Designing a minibinder against a T9SS sorting domain

The target comes from a T9SS type A sorting domain-containing protein of Algibacter sp., and the sequence used here may be just one domain of that protein.

Target sequence: VSQNYIYYQNTSNTLYVKKLNSAVRKLSLINMRGQAIMEFTDVSRERLENGIQFNNVSTGAYVVCMRTEANEVLTKKVIVK

The binder is a helical miniprotein of 91 residues, which starts out as: SEEEEDEDKAIDLLIGGLRPLSKLGKAVKKVIKAKKSGSSVSSALKKLIKEYEPFRKSLKKIAKKGNNDQIIDTLLDIAEDYIKEVDEALS

A model of the two together, with the target as the first chain:
């Protein structure tokens, strides 16, 4: 049983997701008003492990919401500085 | 009986919790403003406490719609940040 690991690195503006059991069908970055300001579809495990950059995102709190191919929902608070 | 969660509904559930959470955040800012301006902190705190109840209810609704622990944990994490802001402003 794998445990996934979601980590946002502010020094590189990069989201890393490791130890997923499947690819991600949809990854959304959602602001506190409920607006999806970035969306990625059909994101491979390799791309997630290598990192996804959140360029030009304003300072603030956000939620990353992912729907995996295994139909699981993963969410995480992300603080962009 | 309980409806099965639709794959497309995860963002809708999250948004449903973010709405009352955003109101909670606004109430936090009003407490901080009251502290800085010397106006009634007690009144602002009473409003903050009242705004927590709709948030709590939204979490219960989300929990009843299926295994949404990840969404609930994320919303609670944000709420804890708001609580920390109040604690810091009043300390």
């Amino acid at each position: 049983v794998s445990q996934n690991y979601i980590y946002y690195q502010n020094t590189s503006n990069t989201l890393y997701v490791k130890k997923l059991n499947s690819a991600v069908r949809k990854l959304s970055l959602i602001n506190m008003r409920g607006q999806a300001i970035m969306e990625f579809t059909d994101v491979s495990r390799e791309r997630l492990e290598n990192g996804i950059q959140f360029n030009n995102v304003s300072t603030g709190a956000y939620v990353v919401c992912m729907r995996t191919e295994a139909n699981e929902v993963l969410t995480k608070k992300v603080i962009v500085k | 009986s309980e409806e099965e969660e639709d794959e497309d509904k995860a963002i809708d559930l999250l948004i449903g919790g973010l709405r009352p959470l955003s109101k909670l955040g606004k109430a936090v800012k009003k407490v901080i403003k009251a502290k800085k301006s010397g106006s009634s902190v007690s009144s602002a705190l009473k409003k903050l406490i009242k705004e927590y109840e709709p948030f709590r209810k939204s979490l219960k609704k989300i929990a009843k719609k299926g295994n949404n622990d990840q969404i609930i944990d994320t919303l609670l994490d944000i709420a804890e940040d708001y609580i920390k802001e109040v604690d810091e402003a009043l300390s």

The site is mostly beta strand, with a loop around target residues M32 and G34. It offers nonpolar side chains such as I30, V63, C65 and V73, and positive charges at R25, R67 and K77. The binder meets it with helices 1 and 3. Every structure and outcome that follows is a model's prediction, plausible but untested by experiment. Each round mutates the running best and is compared with it.

Round 1. We begin with I11Y/P20V, and predicted affinity is higher. Binder position 11, on helix 1, rests on target I30 both as isoleucine and as tyrosine, while position 20 has no lasting contact with the target either way. The changes show up in their neighbours: binder L14 picks up target C65, I15 picks up I30, and L18 trades M32 for G34. Binder L21 also leaves M32, and T74 stops packing against target T75. Removing a proline may regularize the helix, and the larger ring may reseat it, but we cannot divide the credit. Both mutations are carried forward.

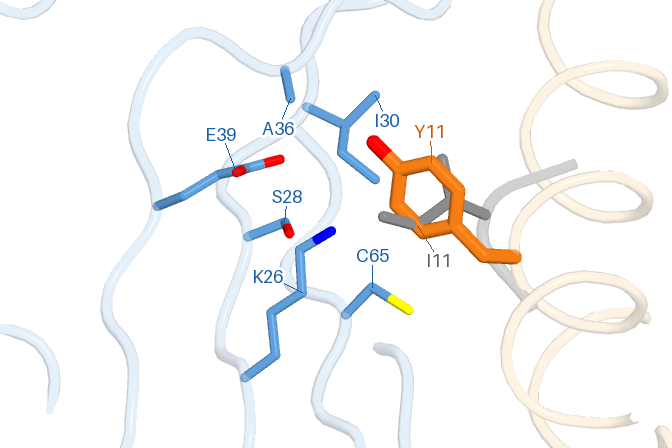
I11Y beside target S28, I30, A36 and C65, with the old side chain in gray, the new one in orange and target residues in blue. Throughout, dashed lines are the polar contacts of just the one model drawn; only those that persist from model to model count as bonds in the text.

Round 2. I15N/D81Y is disfavored by the calculation. On helix 1, I15 lay against target I30 and G34; asparagine stays on G34 and hydrogen bonds to its backbone, but gives up I30. On helix 3, tyrosine 81 reaches target I79 at the cost of the aspartate's salt bridge with K77. Binder E7 also loses its salt bridge to target R25. The new contacts apparently do not repay the lost packing and charge pairing.

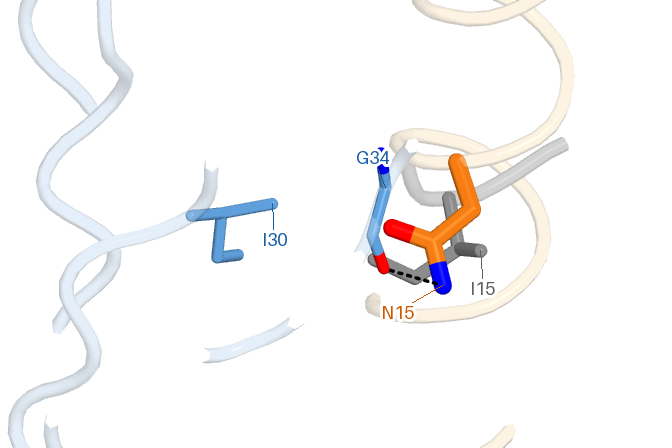
I15N with target I30 and G34.

Round 3. With A10F/L18S, the design is predicted to bind far more weakly, and the model cannot settle on a placement for it. Both positions are on helix 1. A10 only grazed target R67 and V73, whereas L18 sat against I30, G34 and V63. A small polar serine would leave that hydrophobic patch uncovered, though the bulky phenylalanine at 10 could also contribute.

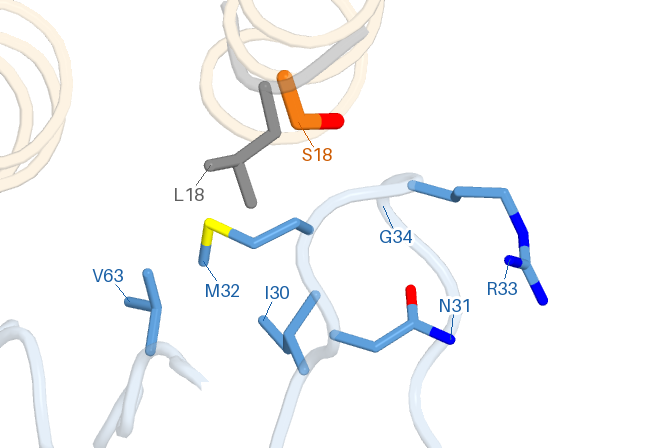
L18S, with the variant laid onto the earlier design's pose, near target I30, M32, G34 and V63.

Round 4. Next comes Q70M/I78D, on helix 3, which underperforms badly in silico. The binder docks in a different way. Q70 had leaned on target L74, with its backbone hydrogen bonded to T75; the methionine ends up by R33, G34 and Q35. I78 had covered target M32 and K77; the aspartate pairs with K26 instead. A charge at a nonpolar contact plausibly upsets the original arrangement, although the two mutations are not tested separately.

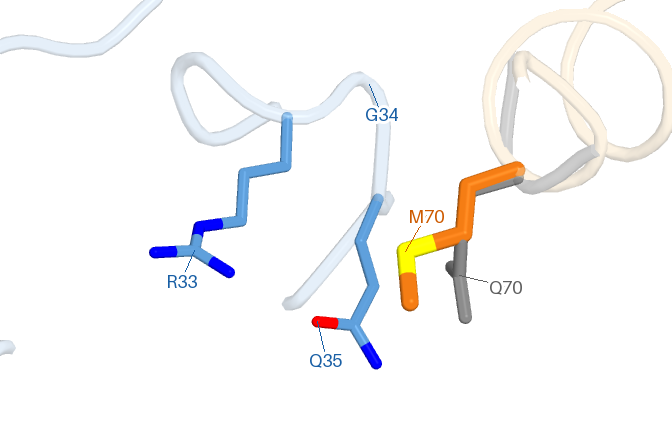
Q70M, with the old binder laid onto the new pose, beside target R33, G34 and Q35.

Round 5. L18A/I71N is expected to hurt a great deal, and no reliable pose emerges. Alanine is nonpolar, but probably too short to fill the space L18 occupied between target I30, G34 and V63. Meanwhile binder I71, on helix 3, had rested on target V73, a poor partner for a polar amide. Each helix is thus stripped of a hydrophobic side chain.

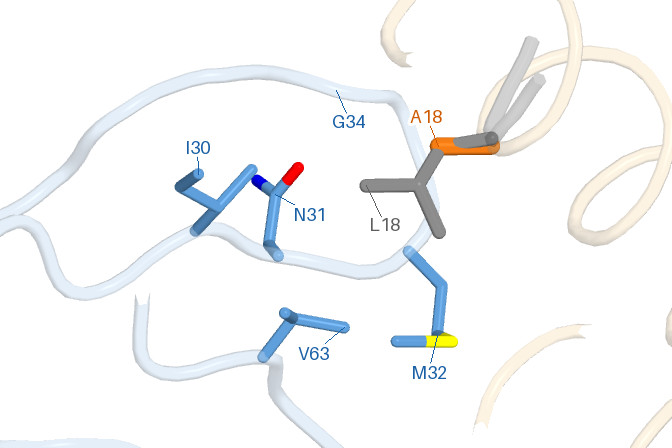
L18A, with the variant laid onto the earlier design's pose, near target I30, G34 and V63.

Round 6. For E7H/L18H, predicted affinity is much lower, again without a dependable docking. Binder E7, early in helix 1, formed a salt bridge with target R25 and lay along R67, and histidine cannot supply its negative charge. At 18, histidine has bulk, but it is a flat, polar ring in a nonpolar spot. Either change could be responsible.

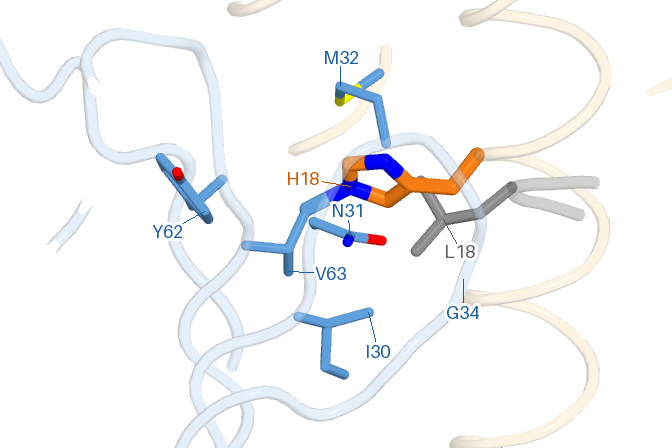
L18H among target I30, M32, G34 and V63.

Round 7. R56E/Q70V leaves the prediction essentially unchanged. Binder position 56, on helix 2, makes no persistent target contact with either charge. Valine 70 still touches target L74, adds packing on T75, and keeps the hydrogen bond to T75. That bond comes from the binder's backbone, which may be why the side chain can change. Binder E7 loses its bridge to target R25 and I71 slips off V73, with no evident net cost. We keep the round 1 design.

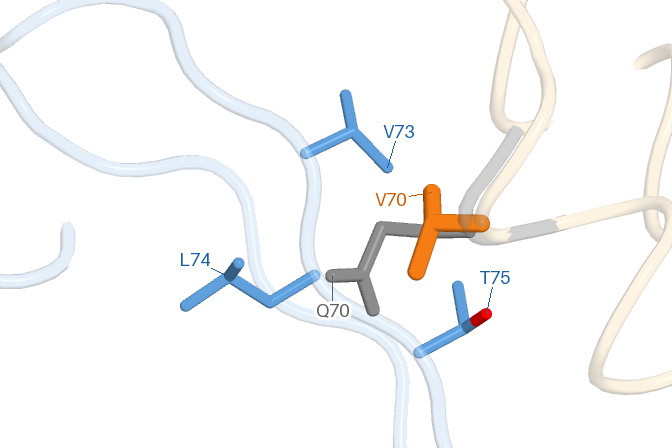
Q70V beside target V73, L74 and T75.

Round 8. Now we try E7W/D77W, and the calculation strongly disfavors it. Tryptophan 7 spreads over target K26, C65, M66, R67 and V73, but the salt bridge to R25 is gone. On helix 3, binder D77 had paired with target K77, and its replacement packs on K76 instead. The likely lesson is that broad aromatic contact is a poor substitute for complementary charge on these basic parts of the target.

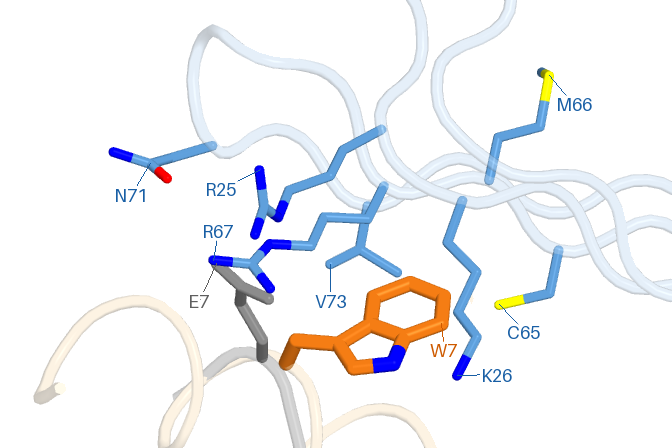
E7W with target R25, K26, C65, R67 and V73.

Round 9. E3N/Y11W is predicted to bind more weakly. Near the start of helix 1, binder position 3 exchanges a backbone hydrogen bond to target N71 for simple packing. Tryptophan 11 keeps target I30 and extends to S28, A36, C65 and R67, while binder E7 loses its backbone bond to R67 and I71 loses V73. The contacts do not clearly explain the decline; the bigger ring may displace its neighbours.

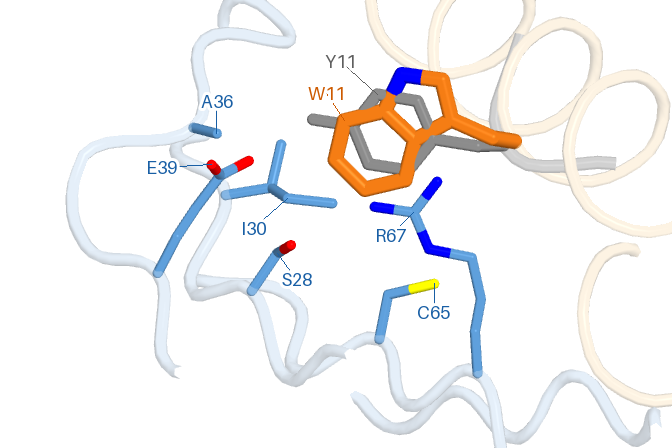
Y11W against target S28, I30, A36, C65 and R67.

Round 10. L18F/Q70K underperforms by a wide margin in silico, and the model finds no convincing complex. Phenylalanine is hydrophobic, but may be too wide and rigid for leucine's place by target I30, G34 and V63. Lysine 70, replacing the glutamine on target L74, also brings a positive charge to an already basic surface. Still, the pose has now dissolved with serine, alanine, histidine and phenylalanine at 18, each with a different partner mutation, which suggests a need for leucine's particular shape.

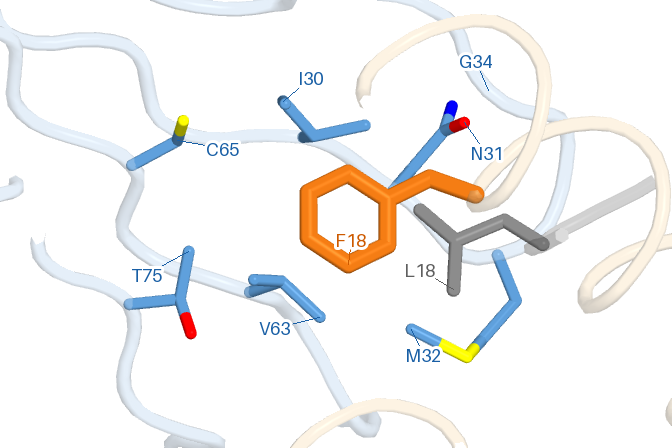
L18F among target I30, M32, G34, V63 and C65.

Round 11. With I71V/I78Y, predicted affinity stays about level. Valine 71 only brushes target V73 and T75, where isoleucine packed on V73. Tyrosine 78 retains target M32 and K77, adds A61, Y62, V63 and I79, and hydrogen bonds to the backbone of Y62 and V78. A gain at one position might offset a loss at the other, or both may be neutral. Position 78 evidently has room for a ring, but the running best stays as it is.

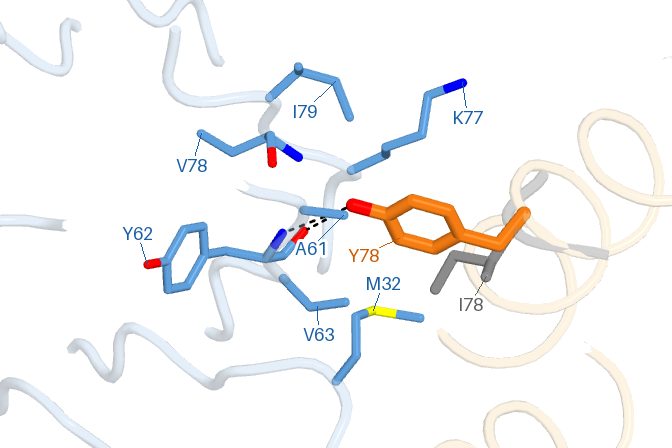
I78Y with target M32, A61, Y62, V63, K77, V78 and I79.

Round 12. D6S/A10K, on helix 1, is favored by the calculation. Binder position 6 gives up its backbone hydrogen bond to target R67, and the serine just skims N71. Lysine 10 lays its long side chain on target V73, which alanine hardly reached. Nearby, binder E3 now packs on target N71 and E4 engages R25, while E7 loses its backbone bond to R67 and I71 leaves V73. The start of the helix seems to settle differently, though neither mutation can claim this alone. The pair joins the running best.

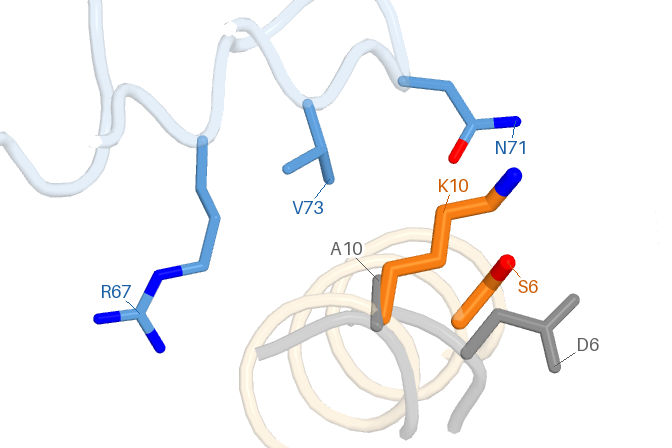
A10K and D6S near target R67, N71 and V73.

Round 13. On this new background, E7A/Y11M gives a much lower predicted affinity. Here binder E7 had bridged to target R25, packed on R67, N71 and V73, and hydrogen bonded to the backbone of T68, N71 and E72. Alanine keeps only the touch on R67. Y11 had covered target S28, I30, C65 and R67, and methionine keeps only C65. Binder E4 gains a salt bridge to R25 as D8 loses its own. Stripping a polar network and an aromatic contact together probably accounts for the drop.

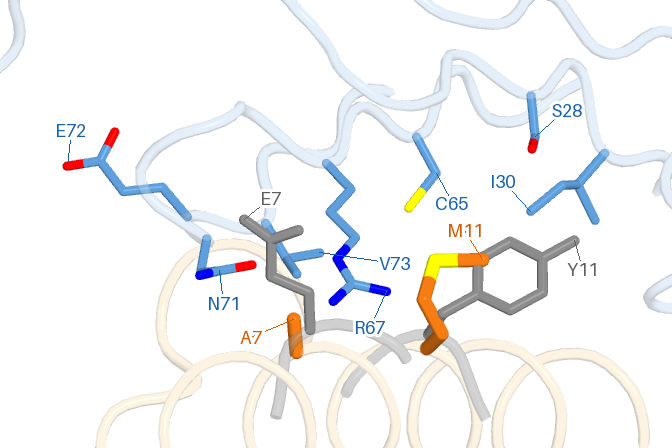
E7A and Y11M with target S28, I30, C65, R67, N71, E72 and V73.

Round 14. E7Q/Q70L is expected neither to help nor to hurt. Glutamine 7 turns the salt bridge with target R25 into a hydrogen bond, preserves the packing, and still bonds to the backbone of T68 and E72. So reach and hydrogen bonding may matter more here than charge itself, which would fit the poor results with histidine, tryptophan and alanine. Leucine 70 keeps target L74 and the bond from its own backbone to T75, losing only the bond to T75's backbone. Neither mutation is retained.

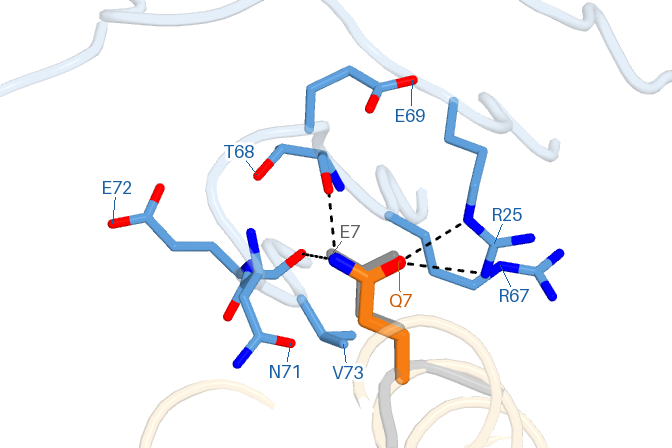
E7Q with target R25, R67, T68, N71, E72 and V73.

Round 15. K10R/R19M, both on helix 1, performs about the same in silico. Arginine 10 packs on target V73 as lysine did and adds hydrogen bonds to N71, while binder I71 regains V73. Position 19 is marginal, grazing target R33 and G34 as arginine and only R33 as methionine. Either long, basic side chain seems to serve at 10, and we stay with the round 12 design.

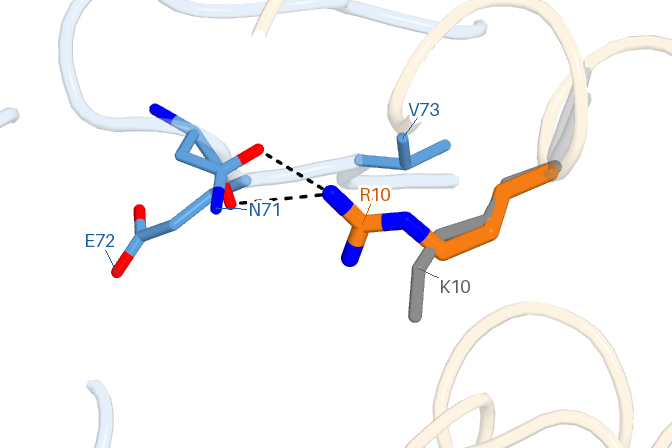
K10R beside target N71, E72 and V73.

Round 16. L14G/D77E is predicted to bind far more weakly, with no trustworthy pose. Binder L14 sat on target V63 and C65; glycine removes that side chain entirely and tends to destabilize a helix. Glutamate 77 keeps the charge that paired with target K77, though on a longer arm. The glycine is the likelier cause, but that remains an inference.

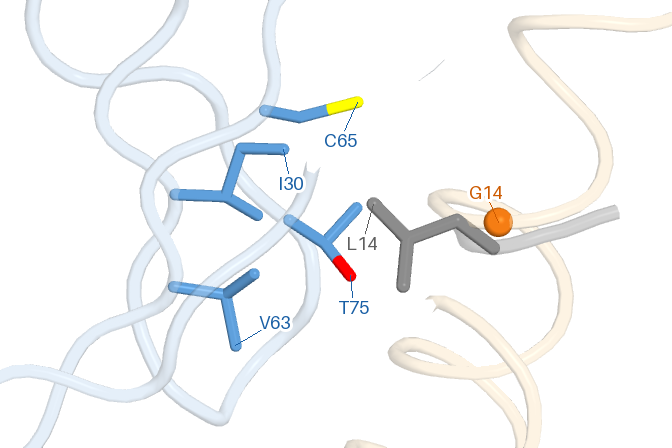
L14G with target I30, V63, C65 and T75.

The best design overall is the one from round 12, carrying D6S/A10K/I11Y/P20V. Its modelled interface is confident, and the calculation favors it over the starting design by a large margin.

Final sequence: SEEEESEDKKYDLLIGGLRVLSKLGKAVKKVIKAKKSGSSVSSALKKLIKEYEPFRKSLKKIAKKGNNDQIIDTLLDIAEDYIKEVDEALS

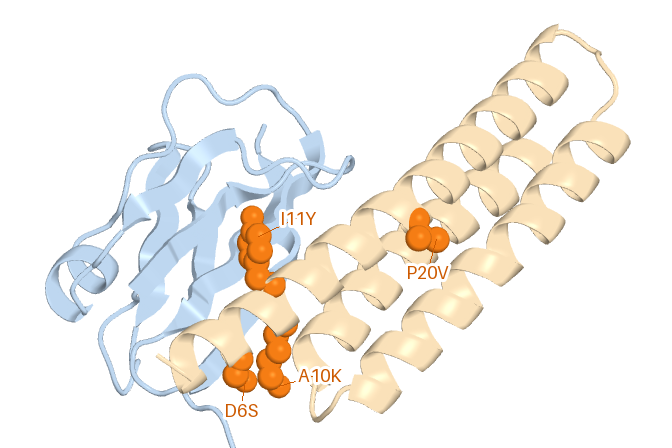
The whole final complex, with the target in pale blue, the binder in pale orange and side chains that differ from the start as orange spheres.

So what does this target want? Remembering that the mutations all come in pairs, the predictions favor a hydrophobic stripe on binder helix 1, with tyrosine at 11, leucine at 14, isoleucine at 15 and leucine at 18, covering target I30, G34, V63 and C65. Beside it, they favor glutamate or glutamine at binder position 7, reaching target R25 and the backbone around T68 and E72, and lysine or arginine at 10, lying on V73.

On helix 3, the favored designs keep binder T74 hydrogen bonded to target T75, isoleucine at 78 over M32, and aspartates at 77 and 81 facing target K77. Tyrosine is tolerated at binder position 78, and valine or leucine at 70. The predictions argue against shrinking the stripe or making it polar, replacing L18 even with an aromatic, putting a charge at 78, and trading the acidic residues for bulky rings simply to touch more of the target.